Nanobody variants against a cyanobacterial tetratricopeptide repeat protein

The target was a tetratricopeptide repeat protein from Cyanophyceae, possibly just one domain of it. The site was an almost entirely helical surface, with a hydrophobic patch lying next to a cluster of acidic side chains. The binder was a nanobody (VHH) of 114 residues. Nothing here was measured: every structure and every outcome is a prediction.

Target sequence: MGENELAKGNLETAEQFLKEALAKMKELGMTWHIAEANYELAVLERKRGNLELAQQHYQTAHQLFQQLGAAKDLEEIEKEWNAN

Starting nanobody: QVQLQESGGGLVQAGGSLRLSCAASGSKLGRYYMGWYRQAPGKQREFVAISYFGFVKYAGSVKGRFTISRDNAKNTVYLQMNSLEPEDTAVYYCNVGRIGNEYWGQGTQVTVSA

Residues are numbered sequentially along each chain, not by an antibody scheme. In the starting model, CDR2 laid I50, Y52, F53 and F55 across the hydrophobic patch, which included target F17, L18, A21 and M25. Binder R31 in CDR1 and R98 in CDR3 formed salt bridges with the acidic cluster of target E36, E40, D73, E76 and E80. The CDR3 backbone hydrogen-bonded to target E40 and K47, and framework residues rested on target L6, N10 and T13. All swaps were in the binder, and each variant was made from and compared with the current lead, initially the starting nanobody.

1. The CDR3 variant I99L/G100A ranked better than the starting nanobody. I99 had packed only on target L44, whereas L99 reached target L11, A14, E15, L18, E40 and L44 and kept the backbone hydrogen bond to E40. A100 preserved the backbone hydrogen bond that glycine had made to target K47. Leucine branches one carbon farther from the backbone than isoleucine, which probably let it settle deeper between the helices, while alanine may have steadied the loop. The swaps were not tested separately, and both went into the current lead.

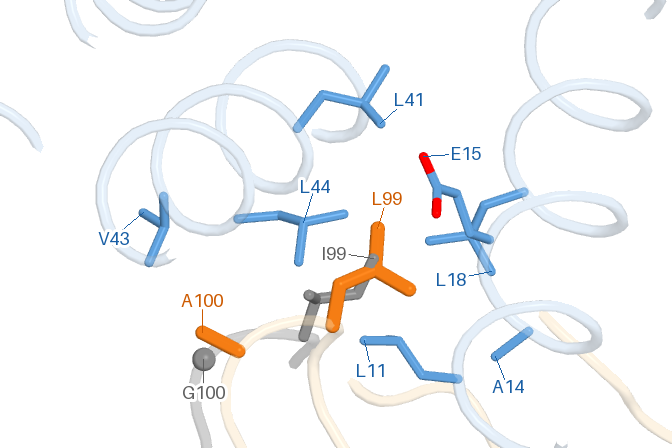
I99L/G100A beside target L11, A14, E15, L18 and L44, with old side chains in gray, new ones in orange and target residues in blue. These views use one predicted model apiece and draw its polar contacts as dashes; the text counts only contacts that most of the models share.

2. With E102R in CDR3, the modelled interaction got far weaker. E102 had only grazed target A7 and N10, yet the arginine variant could not be placed on the target with confidence. The swap reversed a charge and lengthened the side chain, but such light contacts did not explain so large a drop. The lead kept E102.

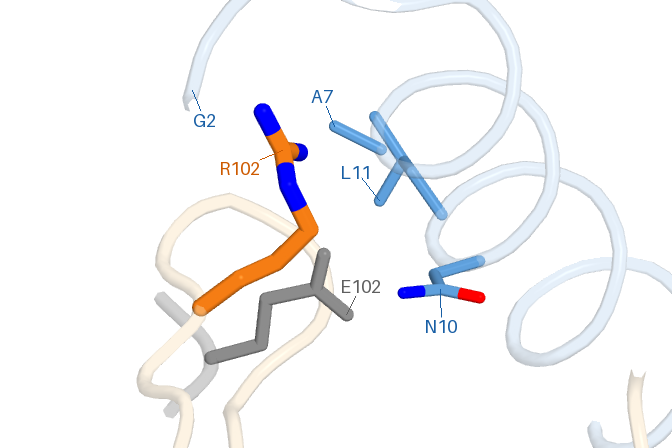
E102R near target A7, N10 and L11.

3. Y52D/R98K/L99M ranked far worse. In the lead, Y52 of CDR2 covered target F17, L18 and M25, R98 of CDR3 paired with target E36 and E40, and L99 sat among the target's leucines. No reliable pose emerged for the variant. Aspartate put a short, charged group where a ring had met hydrophobic surface. Lysine kept the positive charge but lacked arginine's broad hydrogen-bonding head, and methionine traded a branched side chain for a more flexible one. Any of these could have contributed, and none was kept.

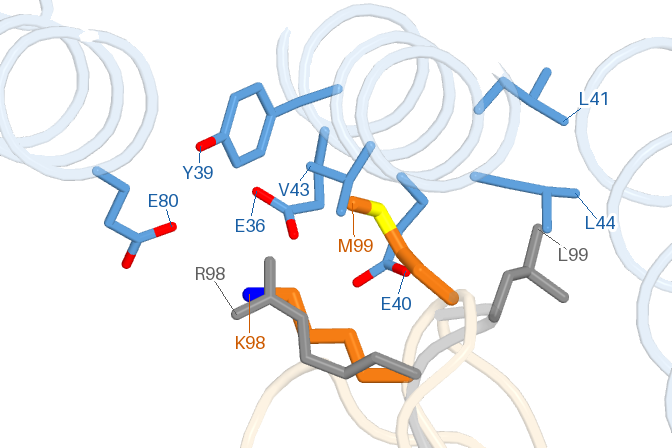
R98K and L99M, laid onto the earlier design's pose, with target E36, E40, L41, L44 and E80.

4. The pair F55Y/E102N also ranked far worse than the current lead. F55 in CDR2 had been surrounded by target F17, A21, K24, M25 and M30, while E102 lay at the edge of the interface. The variant's binding mode was uncertain. Tyrosine adds a hydroxyl that may have found neither room nor a partner in that mostly nonpolar hollow, although the loss of charge at binder position 102 could also have mattered. Both swaps were dropped.

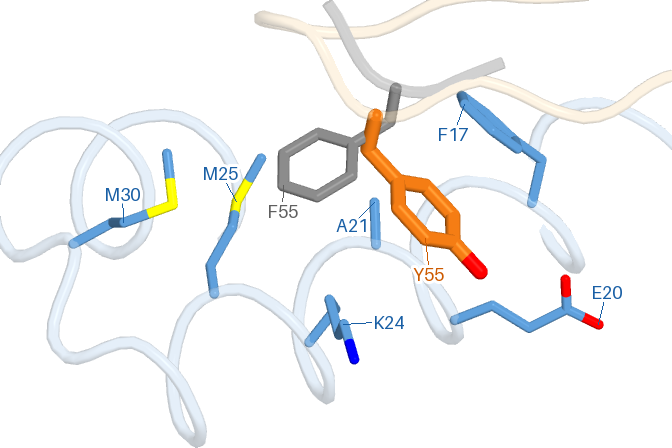
F55Y among target F17, A21, K24, M25 and M30.

5. Y33N/F55L made the modelled interaction much weaker. Y33 in CDR1 had packed on target A14 and L18, and F55 had filled its hollow beside target F17 and M25. With both rings replaced, no dependable placement was found. Asparagine is small and polar, and leucine offers less surface than phenylalanine, so the variant probably covered too little of the hydrophobic patch. The share of each swap was unresolved, and the lead stayed as it was.

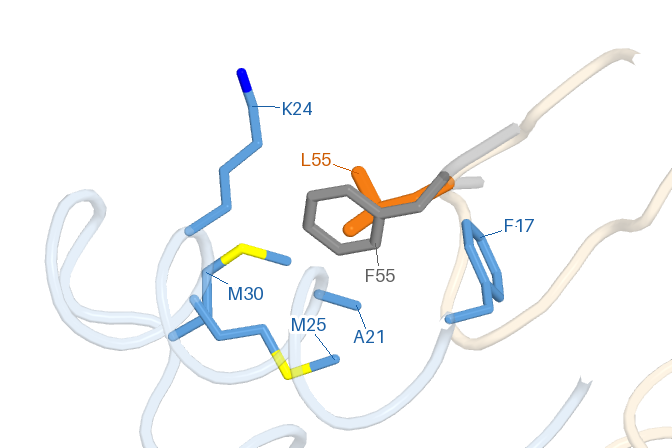
F55L with target F17, A21, K24, M25 and M30.

6. For I50V/L99W/E102D, the ranking was far worse. I50 in CDR2 had lain against target A14 and F17, L99 had fitted between target L11, L18 and L44, and E102 had made only glancing contact. The model could not settle on a pose for the variant. Valine and aspartate each removed one carbon, while tryptophan brought a rigid double ring to a space that had suited leucine. Crowding at binder position 99 was a plausible cause, but was not isolated. The variant was set aside.

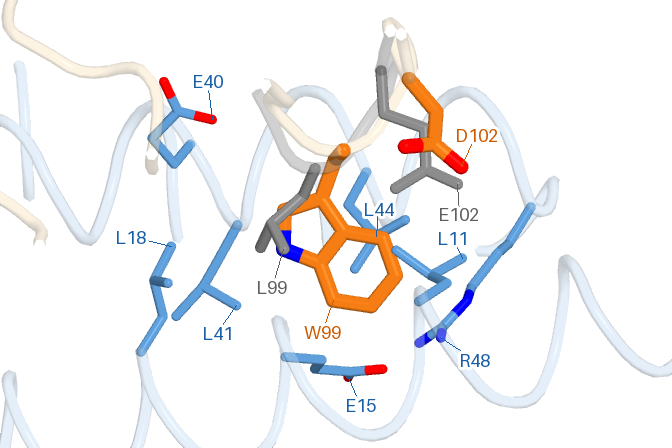
L99W and E102D, laid onto the earlier design's pose, with target L11, E15, L18, L41 and L44.

7. The single swap F55W ranked far worse. The phenyl ring had touched target F17, A21, K24, M25 and M30, and its larger replacement left the complex without a trustworthy pose. Since nothing else changed, the loss could be assigned to this CDR2 position. Being aromatic was apparently not enough, and the hollow may have been too tight for an indole. F55 was retained.

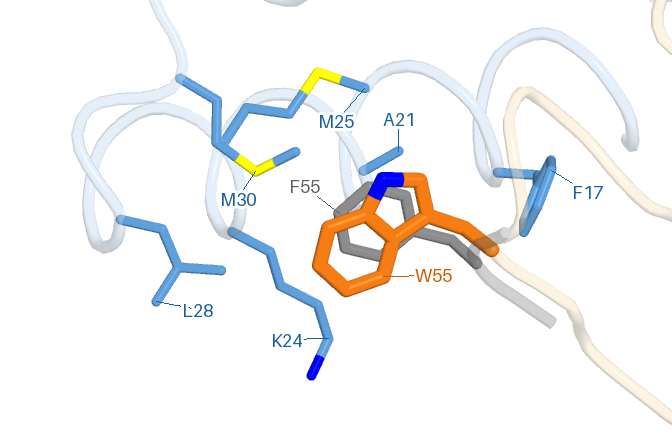
F55W beside target F17, A21, K24, M25, L28 and M30.

8. F53I, also in CDR2, weakened the modelled interaction greatly. F53 had spread over target M25, W32, H33 and E36, whereas the isoleucine variant had no well-defined position on the target. A flat ring can lie against tryptophan and histidine in a way that a short, branched side chain cannot, which probably explained why hydrophobicity alone fell short. The lead kept F53.

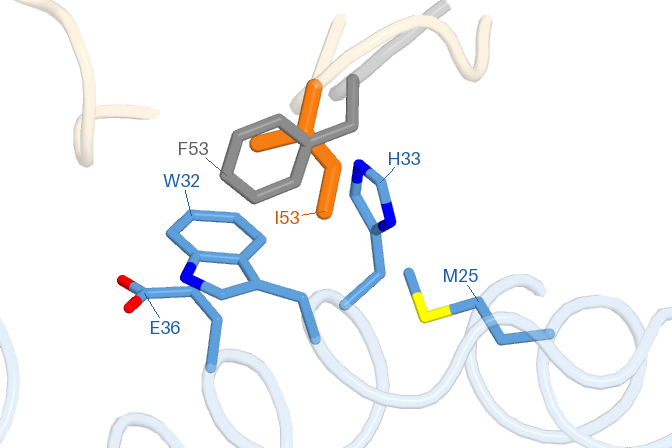
F53I next to target M25, W32, H33 and E36.

9. Y33I/G54E/N101E, with one swap in each CDR, ranked better. I33 touched target A14 and L18 more lightly than tyrosine had, E54 brushed target M30 and H33 where glycine had made no lasting contact, and position 101 stayed clear of the target. Elsewhere, binder R98 gained a salt bridge to target E80 and lost the one to E36, and binder F53 lost its packing on target M25. These mixed changes did not clearly account for the gain, though they showed that position 33 did not need a ring. All three swaps entered the current lead.

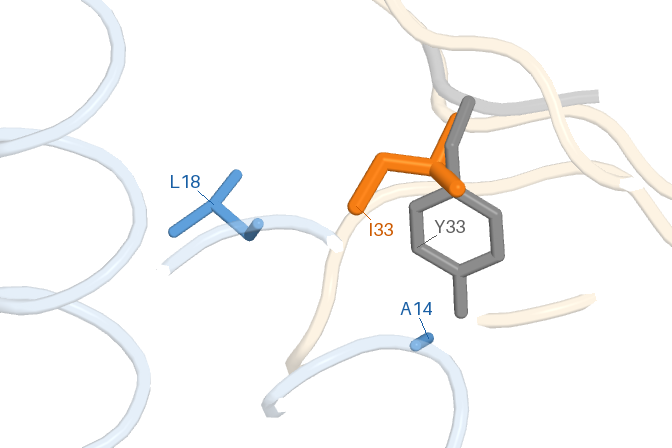
Y33I facing target A14 and L18.

10. The modelled interaction got far weaker with I50E/L99I. Contacts could be followed in this variant: E50 still packed on target F17 but lost A14, and I99 held only target L11 and L44. Gone were leucine's contacts with target A14, E15, L18 and E40, along with the backbone hydrogen bond to E40. The thinner packing of isoleucine echoed the starting model, and a carboxylate on the hydrophobic patch probably added a cost of its own. Neither swap was carried forward.

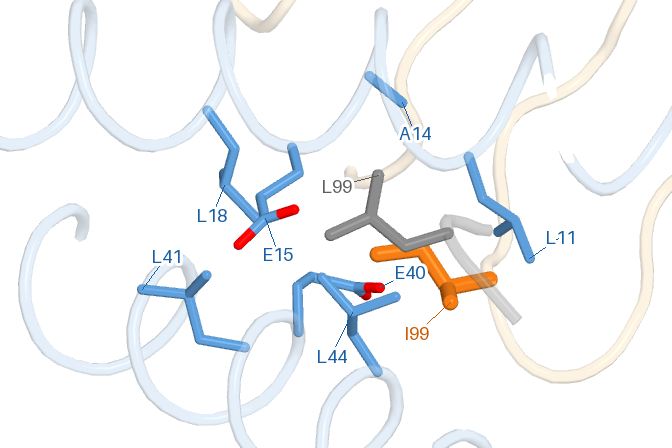
L99I among target L11, A14, E15, L18, E40 and L44.

11. F55L, this time alone, ranked far worse. Leucine kept the contacts with target A21 and M25 but no longer reached F17, K24 or M30. This swap was therefore harmful even without the Y33N that had accompanied it in variant 5. Taken with the tyrosine and tryptophan variants, the result suggested a hollow closely matched to phenylalanine, underfilled by a smaller side chain and intolerant of larger ones. F55 stayed.

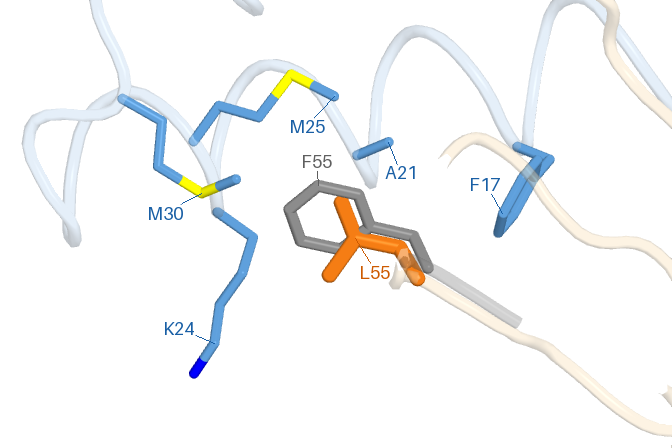
F55L set against target F17, A21, K24, M25 and M30.

12. L29F/V56T strengthened the modelled interaction. Neither leucine nor phenylalanine at CDR1 position 29 made a persistent target contact, and T56 in CDR2 skimmed target F17 just as valine had. The contacts thus offered no explanation. The new ring may have supported CDR1 from within, or threonine, similar in shape to valine but polar, may have suited a partly exposed position. Both swaps became part of the current lead.

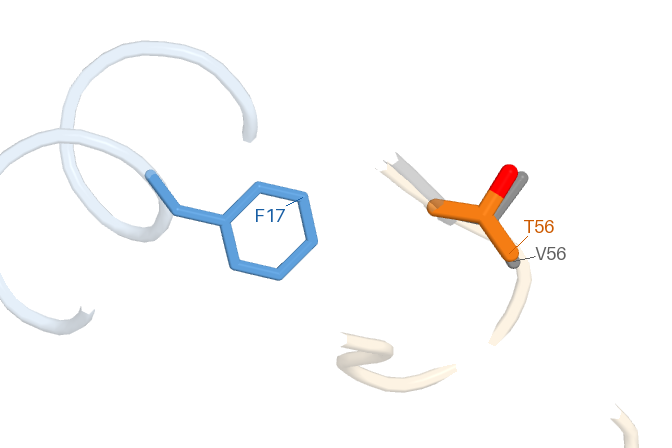
V56T near target F17.

13. I33Y/L99I/A100G, which restored three starting residues, ranked far worse. In the lead, I33 lightly touched target A14 and L18, L99 made its broad set of contacts, and A100 packed on target V43 while its backbone bonded to K47. The variant yielded no convincing pose. Glycine removed the methyl group that met V43, and isoleucine had packed sparsely at position 99 in earlier models. The result agreed with variants 1 and 9 without singling out a swap, and the lead was unchanged.

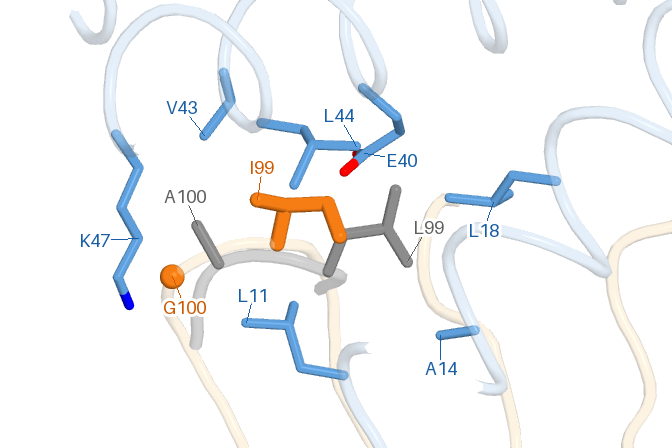
L99I and A100G with target L11, A14, L18, V43, L44 and K47.

14. Under F53S/L99F/A100F, the modelled interaction became much weaker. F53 had rested on target W32, H33 and E36, and L99 and A100 had fitted against the target helix carrying E40, V43, L44 and K47. The variant's placement was unreliable. Serine stripped a ring from CDR2, where isoleucine had already been a poor substitute, and two new rings in CDR3 may have pushed that loop off its backbone hydrogen bonds. All three swaps were discarded.

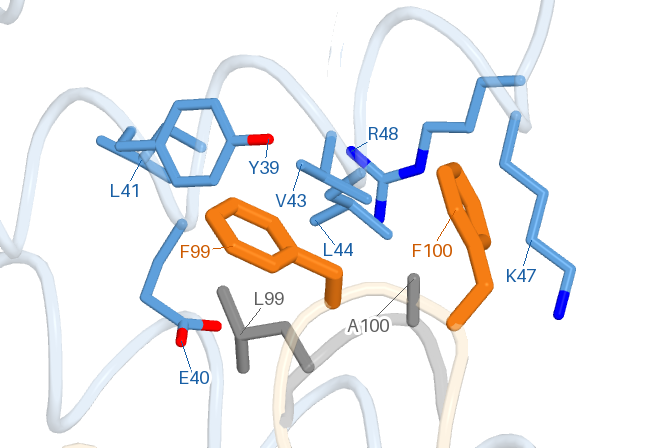
L99F and A100F, laid onto the earlier design's pose, with target Y39, E40, V43, L44 and K47.

15. E102R, applied to the current lead, ranked better. E102 had by now formed a hydrogen bond to target N10, and R102 gave this up to pack on target A14. Binder L99 also gained contact with target L41, and A100 with target L44, suggesting that CDR3 had seated more closely. The same swap had ranked far worse in variant 2, so its effect depended on the five swaps adopted since. The neighbouring binder E101 may have balanced the new positive charge, but that was not tested directly. R102 was kept.

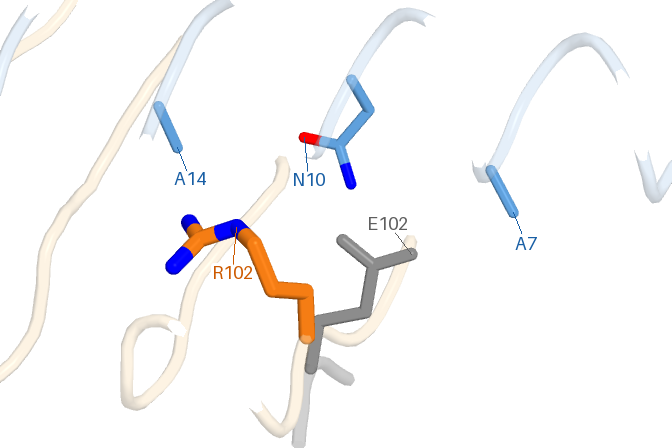
E102R beside target A7, N10 and A14.

16. K28N in CDR1 left the ranking about the same. K28 had formed a salt bridge with target E80, and asparagine made no stable contact in its place. An exposed ion pair competes with water and often contributes little, which may be why this one could be lost without a clear penalty. The lead retained K28.

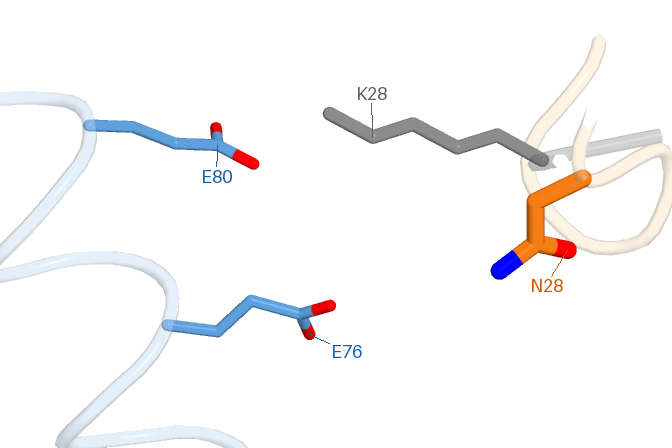
K28N near target E76 and E80.

17. The variant E54G/E101D/R102E ranked worse. G54 lost the faint contacts with target M30 and H33, although binder F53 regained target M25. D101, like the glutamate before it, did not engage the target. E102 returned to its hydrogen bond with target N10 and left A14, while L99 lost target L41 and A100 lost target L44. This reversal of the contacts gained in variant 15 pointed to R102E as a likely contributor, with the other two swaps unresolved. The current lead stood.

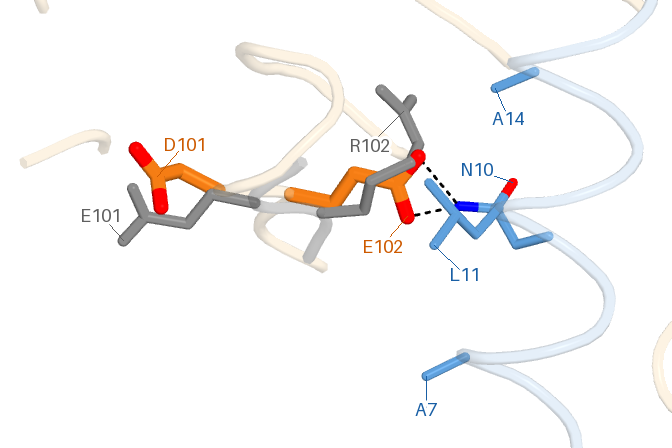
E101D and R102E with target A7, N10, L11 and A14.

18. L99Y/A100W gave a far weaker modelled interaction. Y99 added a hydrogen bond to the backbone of target L11 and kept the backbone bond to E40, but no longer packed on target L18, E40 or L41. W100 lay on target Y39, V43 and K47, losing L44 and the backbone hydrogen bond to K47. Binder R98 gained a salt bridge to target E80, while N95 lost its hydrogen bond to target N10 and R102 its contact with A14. The two bulky rings probably displaced CDR3, and the new contacts did not make up for it. Neither swap was adopted.

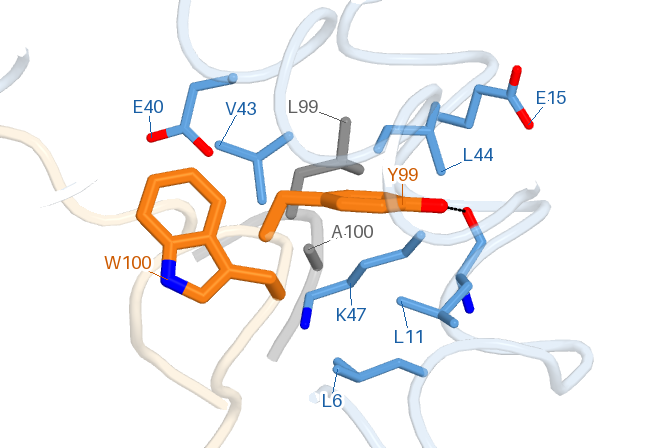
L99Y and A100W with target L11, E15, E40, V43, L44 and K47.

The best design overall was variant 15, carrying L29F/Y33I/G54E/V56T/I99L/G100A/N101E/E102R. It ranked far better than the starting nanobody, and its interface was predicted with confidence.

Final nanobody: QVQLQESGGGLVQAGGSLRLSCAASGSKFGRYIMGWYRQAPGKQREFVAISYFEFTKYAGSVKGRFTISRDNAKNTVYLQMNSLEPEDTAVYYCNVGRLAERYWGQGTQVTVSA

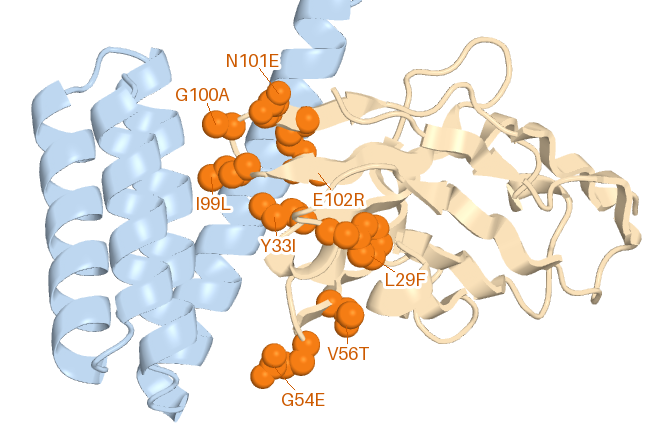
The whole final complex, with the target in pale blue, the binder in pale orange and side chains that differ from the start as orange spheres.

For this target, the predictions favored an aromatic CDR2 on the hydrophobic patch. The firmest evidence was for phenylalanine at binder position 55, in the hollow formed by target F17, A21, K24, M25 and M30, and at position 53, against target W32 and H33. Y52 and I50 completed that cover, though they were changed only alongside other residues. In CDR3, the predictions favored leucine at 99, reaching among target L11, L18, L41 and L44, and a small alanine at 100, with backbone hydrogen bonds to target E40 and K47 intact. Binder R31 and R98 supplied positive charge to the acidic cluster in the final model, whereas the K28 salt bridge appeared dispensable. Arginine at 102 helped only once other swaps were in place. The predictions argued against resizing F55, removing the ring at 53, placing acidic side chains at 50 or 52, and crowding positions 99 and 100 with aromatics, with the last two lessons resting on combined swaps.